The target is a VapC family toxin of a type II toxin-antitoxin system from Tetrasphaera.

Target sequence: MIIETSALVSILLDEPESVRLTRAVSTANRRWLSVANYVEASVVLQRRFGTARLADVDRLCTALQISIRSVTPRMGDLAVQAHVRYGQGSGHPAGLNFGDCFAYALAMDSGQPLLFVGRDFARTDVPAAAW

Starting minibinder: DEEEKEYKKAKKEFEKLIDEFEDIFEKYQSDPKKDPEIKEKIKKLAKQIIQIYLNFLRNSKDPEIRSYEEKDMRFLKFMLSRA

Predicted structure:
Amino acid sequence: MIIETSALVSILLDEPESVRLTRAVSTANRRWLSVANYVEASVVLQRRFGTARLADVDRLCTALQISIRSVTPRMGDLAVQAHVRYGQGSGHPAGLNFGDCFAYALAMDSGQPLLFVGRDFARTDVPAAAW
Amino acid sequence: DEEEKEYKKAKKEFEKLIDEFEDIFEKYQSDPKKDPEIKEKIKKLAKQIIQIYLNFLRNSKDPEIRSYEEKDMRFLKFMLSRA
């Protein structure tokens, strides 16, 4: 399963949906996080809490055995294509932001379902992970 | 055989209790009061789940059985650390 920023942040902030999200993550066969979404989640924490909670992202990945995946030039190309089709300003109602495109690309390239919260990815053809 | 039937019964109970743990923890996390009675129910339920799991480890020699329950125990351990 591909974990992206919305799901990761929900768990980090102990949102109500974090319990079901955590169970879905814990019981998956594979748990991948694009390094782009690792950075995005870290920036979300930095904006809200300063540096005090930056280590929480690494602790979460360790505790739930989440593998952080590098972004290759090929993955960059796939993310650009994702933005053309579903990105903000594309005319498509999904309105994917910069970080979303890397999560989409990783899910489609690996054939793994994407774990997300909210409506944006639901408006794409990405396979969704159940939670 | 008798050992297989005992395992299947205990596995069904384990799965049921993990589902109950998820539900009660979600209620606790959504509760602005963080009601200590709910937290005590979570602790009691976790003890029951752990006891069933320890009995699996003690009595089972099948590595595949350990793998399935281990995933749910990862979930349990993580959630308890957040409580």
């Amino acid at each position: 399963m591909i974990i992206e920023t919305s799901a990761l942040v929900s768990i980090l902030l102990d949102e109500p949906e974090s319990v079901r999200l955590t169970r879905a993550v814990s019981t998956a066969n594979r748990r991948w996080l694009s390094v782009a979404n690792y950075v995005e989640a870290s920036v979300v924490l930095q904006r809200r809490f300063g540096t005090a909670r930056l280590a929480d992202v690494d602790r979460l990945c360790t505790a739930l055995q989440i593998s952080i995946r590098s972004v290759t030039p090929r993955m960059g190309d796939l993310a650009v294509q994702a933005h053309v089709r579903y990105g903000q300003g594309s005319g498509h109602p999904a309105g994917l932001n910069f970080g979303d495109c890397f999560a989409y690309a990783l899910a489609m390239d690996s054939g793994q379902p994407l774990l997300f919260v909210g409506r944006d990815f639901a408006r794409t053809d990405v396979p969704a992970a159940a939670w | 055989d008798e050992e297989e039937k005992e395992y299947k019964k205990a596995k069904k109970e384990f799965e049921k209790l993990i589902d109950e743990f998820e539900d009660i923890f979600e209620k606790y996390q959504s509760d602005p009061k963080k009601d200590p009675e709910i937290k005590e129910k979570i602790k009691k339920l976790a003890k029951q789940i752990i006891q069933i799991y320890l009995n699996f480890l003690r009595n089972s020699k099948d590595p595949e059985i350990r793998s399935y329950e281990e995933k749910d125990m990862r979930f349990l351990k993580f959630m308890l650390s957040r409580a």

All structures and binding changes described here were computed, and none was measured at the bench.

## Design 1: Q29→L

Q29, on binder helix 1, lay against target D14 and hydrogen-bonded to S18 and the backbone of D14 and E15. With leucine there, the design was predicted to bind better and became the running best. L29 gave up the hydrogen bonds but packed against target D14 and P16, and binder E26 also reached P16. Covering the proline ring was probably worth more than polar bonds that water could equally supply.

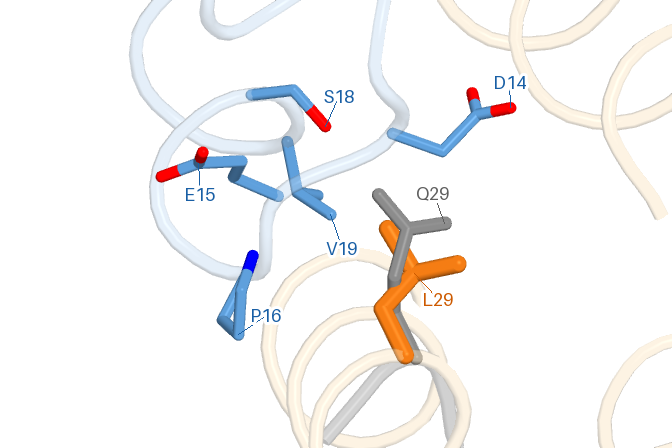
Q29→L beside target D14, E15, P16 and S18, with the old side chain gray, the new one orange and target residues blue. The close-ups each come from a single predicted structure, whose polar contacts are dashed; a bond that most other predictions lack is treated as absent in the text.

## Design 2: M79→H

M79, on binder helix 3, rested on target V19 and T22. Predicted affinity fell sharply with histidine. H79 kept those neighbors and hydrogen-bonded to T22, but binder R82 lost its bond to the backbone of target L12. A rigid, polar ring may have fitted this surface less well than flexible, nonpolar methionine.

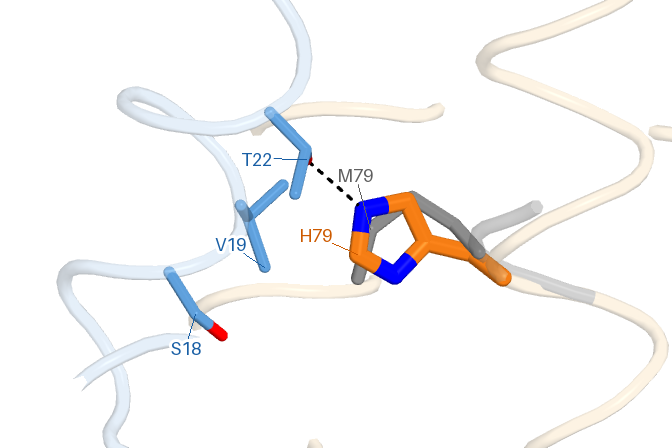
M79→H with target S18, V19 and T22.

## Design 3: S30→R

Binder S30 only grazed target P16. Arginine in its place was predicted to weaken binding greatly. R30 found no lasting partner, the binder shifted, and its E22, D23 and E26 lost their salt bridges to target R20. Local contacts did not explain the movement.

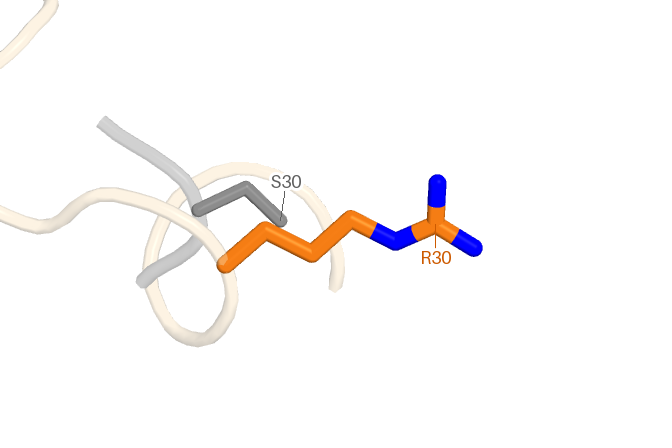
S30→R in superposed binders, with no target residue near enough to draw.

## Design 4: F78→Y

F78, on binder helix 3, sat in a largely hydrophobic patch formed by target I11, T22, L60, A63 and L64. Tyrosine left predicted affinity about the same, and the swap was not kept. Y78 touched the same residues, suggesting that the ring did the work and the hydroxyl was merely tolerated.

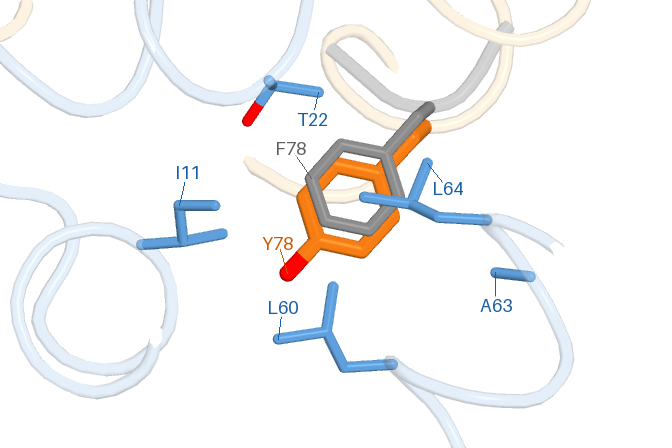
F78→Y among target I11, T22, L60, A63 and L64.

## Design 5: R82→E

Near the binder's C-terminus, R82 formed a salt bridge with target D14 and hydrogen-bonded to the backbone of I11 and L12, despite lying near R53. The glutamate design was predicted to bind far worse. E82 lost these bonds and placed its negative charge beside D14. The site apparently called for a positive hydrogen-bond donor, even with a target arginine nearby.

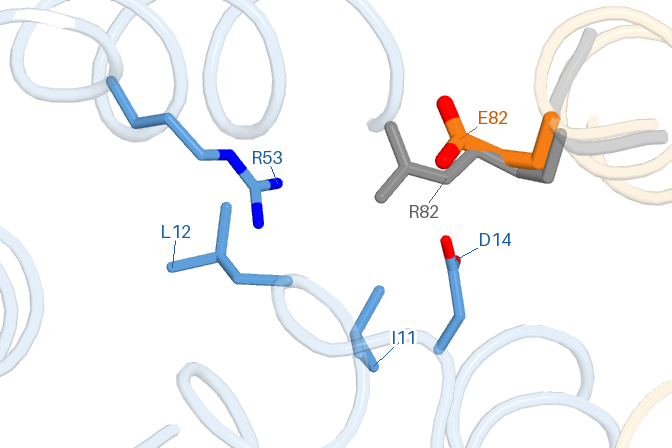
R82→E with target I11, L12, D14 and R53.

## Design 6: E22→N/R82→I

Binder E22, on helix 1, packed against target V19 and R20 and formed salt bridges with R20 and R23, while binder R82 held target D14 and the nearby backbone. Together the swaps were predicted to weaken binding severely. The complex was too uncertain for contacts to be read. Isoleucine could not have supplied arginine's polar bonds, but neither swap was tested alone.

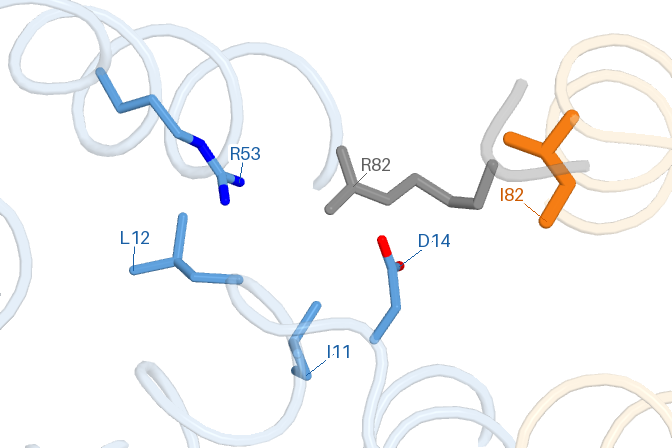
R82→I overlaid on the earlier complex, near target I11, L12, D14 and R53.

## Design 7: E22→Y

Here tyrosine alone replaced binder E22, the neighbor of target V19, R20 and R23. Predicted affinity dropped steeply. No reliable binding arrangement emerged, leaving open whether the lost charge or the added bulk was responsible.

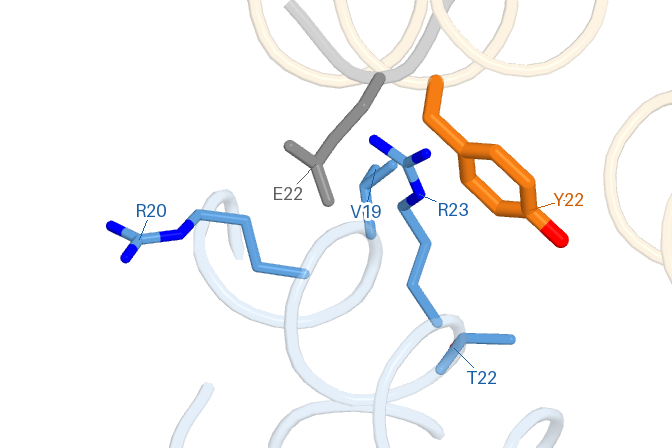
E22→Y with target V19, R20, T22 and R23.

## Design 8: E22→W

Tryptophan, a larger aromatic residue, next replaced the binder glutamate lying against target V19 and R20. This design was also predicted to bind far worse. Its placement on the target was again uncertain, though the paired results suggested little room for a broad, rigid ring.

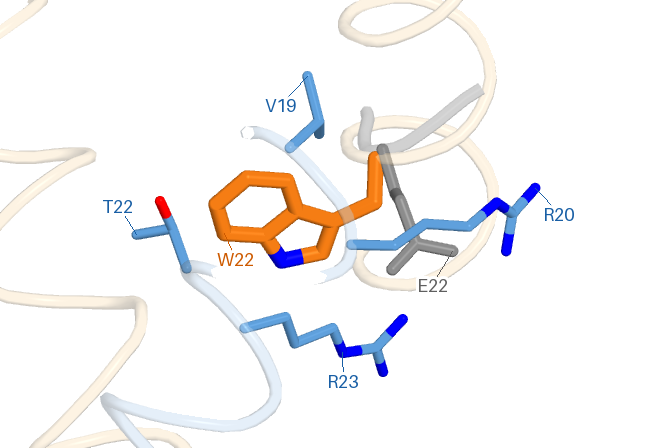
E22→W overlaid on the earlier complex, near target V19, R20 and R23.

## Design 9: S30→L

Leucine replaced binder S30, which had only brushed target P16. Predicted affinity fell a long way. L30 made no stable contact, the binder moved, and its E26 came off P16. As with arginine, the contacts offered no clear cause.

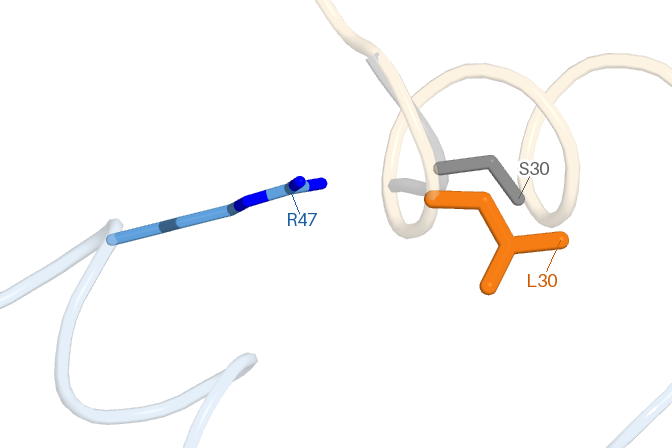
S30→L in superposed binders, with target R47.

## Design 10: F75→I

Binder F75, on helix 3, lay across V19, T22 and R23 of a target helix. Isoleucine was predicted to weaken binding drastically. The complex could not be placed with confidence. A shorter, branched side chain probably could not cover the surface that the flat ring had spanned.

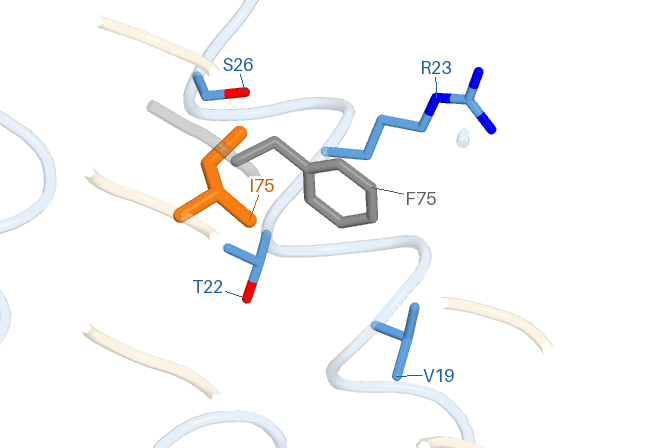
F75→I with target V19, T22, R23 and S26.

## Design 11: S67→E/K71→G

On binder helix 3, S67 had no consistent target contact, while K71 leaned on target T27 and hydrogen-bonded to N29. The pair was predicted to strengthen binding, and this design became the running best. E67 made no steady contact and G71 only skimmed target S26 and T27, but binder Y68 now packed on T27, I18 on R23 and R74 on L64. Binder R82 lost its bond to the target's I11 backbone. Removing the lysine may have let the helices settle closer, though neither swap could be credited alone.

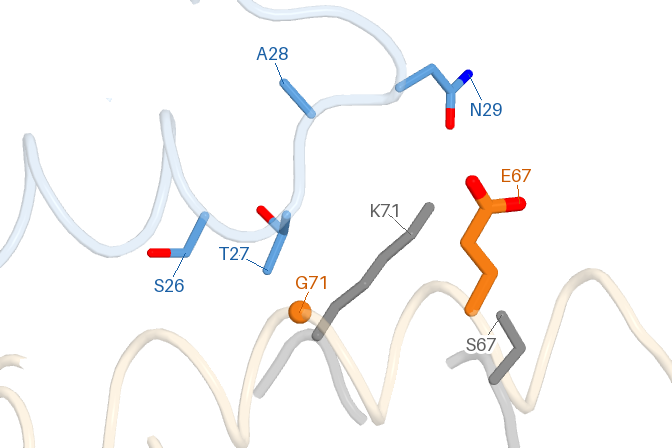
S67→E/K71→G near target S26, T27, A28 and N29.

## Design 12: L29→R

Binder L29 was now touching target D14, P16 and V19. With arginine, the design was predicted to bind worse. R29 still packed on D14 and P16 and bonded to the D14 backbone, but formed no salt bridge, and binder I18 and E22 lost packing along the target helix. As the starting glutamine had suggested, this spot seemed to prefer nonpolar cover to hydrogen bonds.

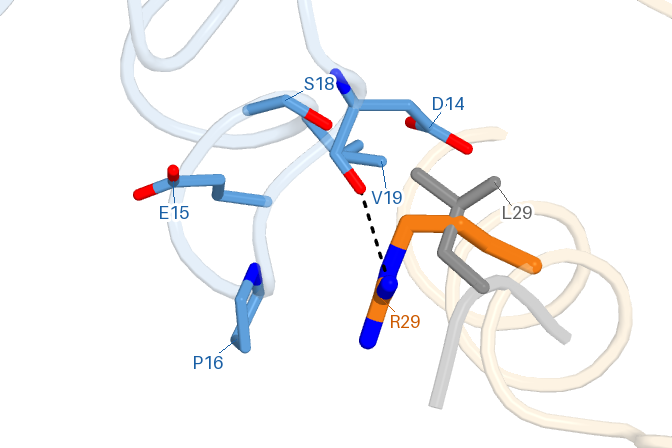
L29→R with target D14, E15, P16, S18 and V19.

## Design 13: D72→L/R74→T

Binder D72 formed a salt bridge with target R23. Binder R74 bonded to the backbone of target S26 and packed against S26, L64 and Q65, close to R31. Predicted affinity fell heavily with the double swap. The binder shifted, leaving L72 in faint contact with target V19 and T74 against T22, while binder I18 and D19 let go of R23. Losing polar anchors on helix 3 was a plausible cause, though the share of each was unknown.

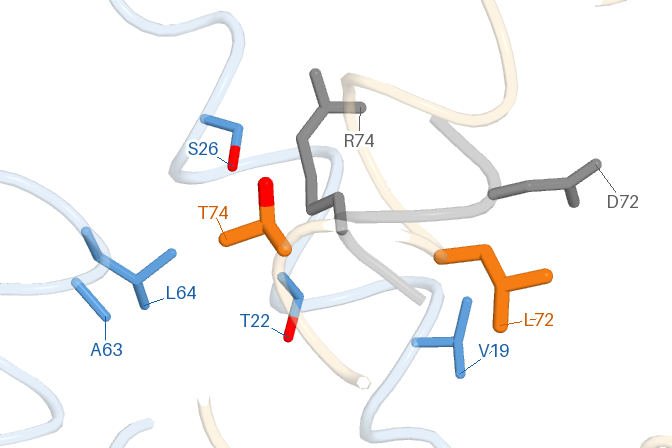
D72→L/R74→T in superposed binders, with target V19, T22, S26 and L64.

## Design 14: E22→R/F25→M

Binder E22 paired with target R20 and R23 and, like binder F25, touched target V19. These swaps left predicted binding essentially unchanged and were not carried forward. M25 stayed on V19, and R22 packed on V19 and R20 despite facing positive charges. Unless the methionine masked a loss, packing mattered more than negative charge at position 22, pointing to shape as the trouble with the aromatic rings.

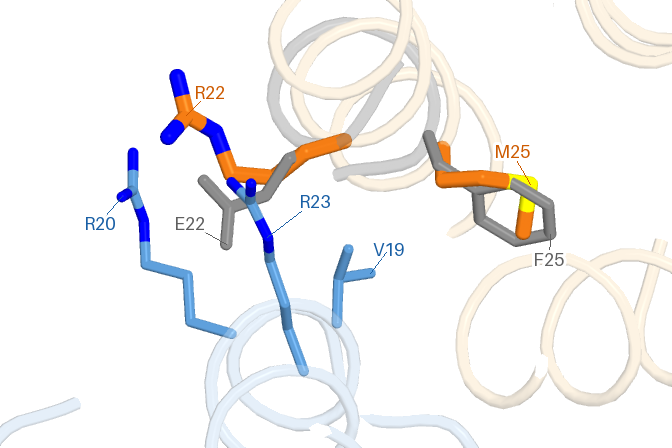
E22→R/F25→M with target V19, R20 and R23.

## Design 15: D23→S

Binder D23 formed a salt bridge with target R20. Serine made little difference to predicted affinity, so the running best stood. S23 had no steady partner and binder E22 also lost its bridge to R20, while binder E26 gained packing against that arginine. These bridges apparently added little, perhaps because water competed for the charges.

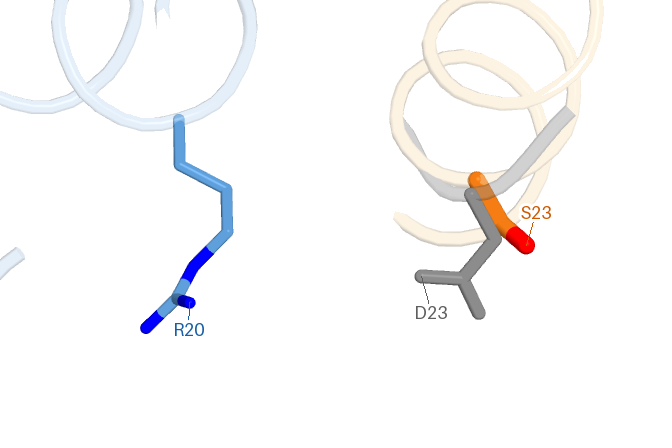
D23→S with target R20.

## Design 16: E22→I

Isoleucine replaced binder E22, with its packing on target V19 and R20 and its bridges to R20 and R23. Predicted affinity rose, making this the running best. I22 kept the packing, binder E26 gained packing on R20, and binder E15 took over from D19 in pairing with target R23. A compact hydrophobic side chain probably suited the valine and the nonpolar stem of R20, while other acidic residues met the charges.

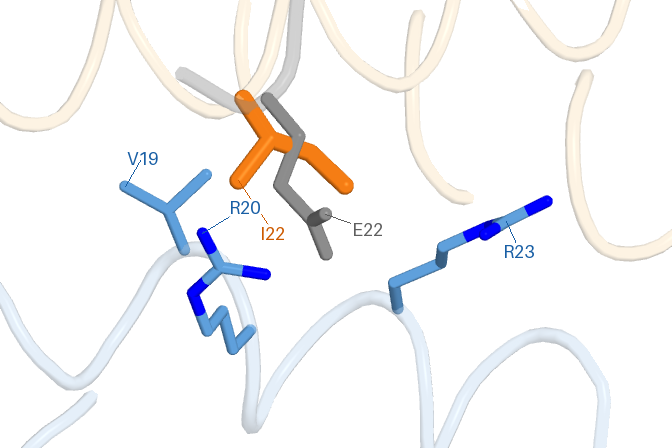
E22→I with target V19, R20 and R23.

## Design 17: L29→Q/M79→R

Binder L29 covered target D14 and P16, and binder M79 lay on target V19 and T22. The combination was predicted to bind far worse. Yet Q29 regained its original hydrogen bonds, and R79 formed a salt bridge with target D14 and bonded to T22 and the S18 backbone. The new bonds may not have repaid the cost of burying polar groups. That fitted the earlier results at both positions, although the effects were not separated here.

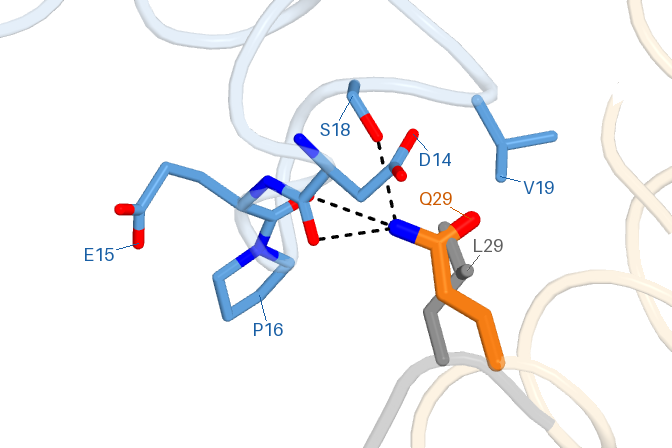
L29→Q with target D14, E15, P16, S18 and V19.

## Design 18: S30→R/R74→I

Binder S30 lightly touched target P16, while binder R74 contacted target S26, L64 and Q65 near R31. Predicted affinity held roughly steady, and the swaps were not kept. R30 packed on P16, I74 packed on S26, and the backbone of binder G71 bonded to S26. Arginine at position 30 had been costly in design 3, so its effect seemed to depend on the accompanying swap or the intervening changes.

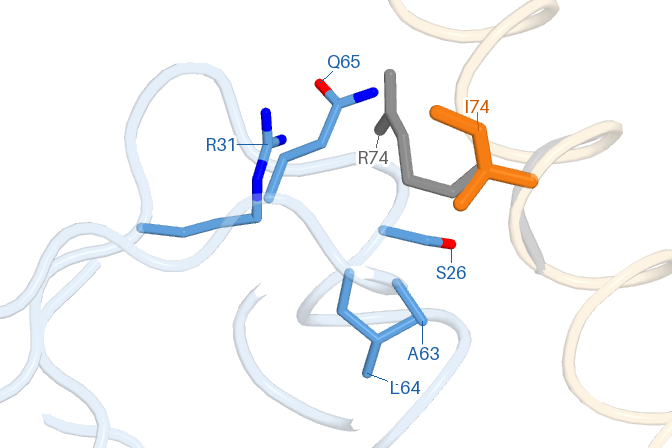
R74→I with target S26, R31, A63, L64 and Q65.

## What the target wants

The overall best was design 16, carrying E22→I/Q29→L/S67→E/K71→G. It was predicted to bind far better than the starting binder, with a confidently modelled interface.

Final sequence: DEEEKEYKKAKKEFEKLIDEFIDIFEKYLSDPKKDPEIKEKIKKLAKQIIQIYLNFLRNSKDPEIREYEEGDMRFLKFMLSRA

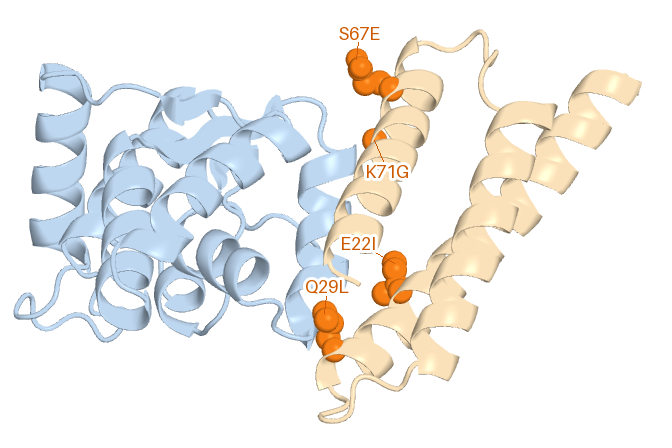
The final complex, with the target pale blue, the binder pale orange and side chains that differ from the start as orange spheres.

The predictions favored a hydrophobic center on binder helix 3: phenylalanine at 75 and methionine at 79 over target V19 and T22, and phenylalanine or tyrosine at 78 against target I11, L60, A63 and L64. On helix 1, they favored isoleucine at 22 beside target V19 and R20, and leucine at 29 over target P16. Glycine at 71, together with glutamate at 67, was also preferred.

Among charged binder residues, R82 had the strongest support, bridging to target D14 and bonding to the nearby backbone. The best design also kept acidic partners for target R20 and R23, though binder D23 was dispensable.

The predictions argued against aromatic rings at binder position 22, polar side chains at 29 and 79, isoleucine at 75, an acid at 82, and replacing D72 and R74 together. Enlarging S30 was risky. Extra hydrogen bonds did not raise predicted affinity when they came at the expense of well-fitted nonpolar side chains.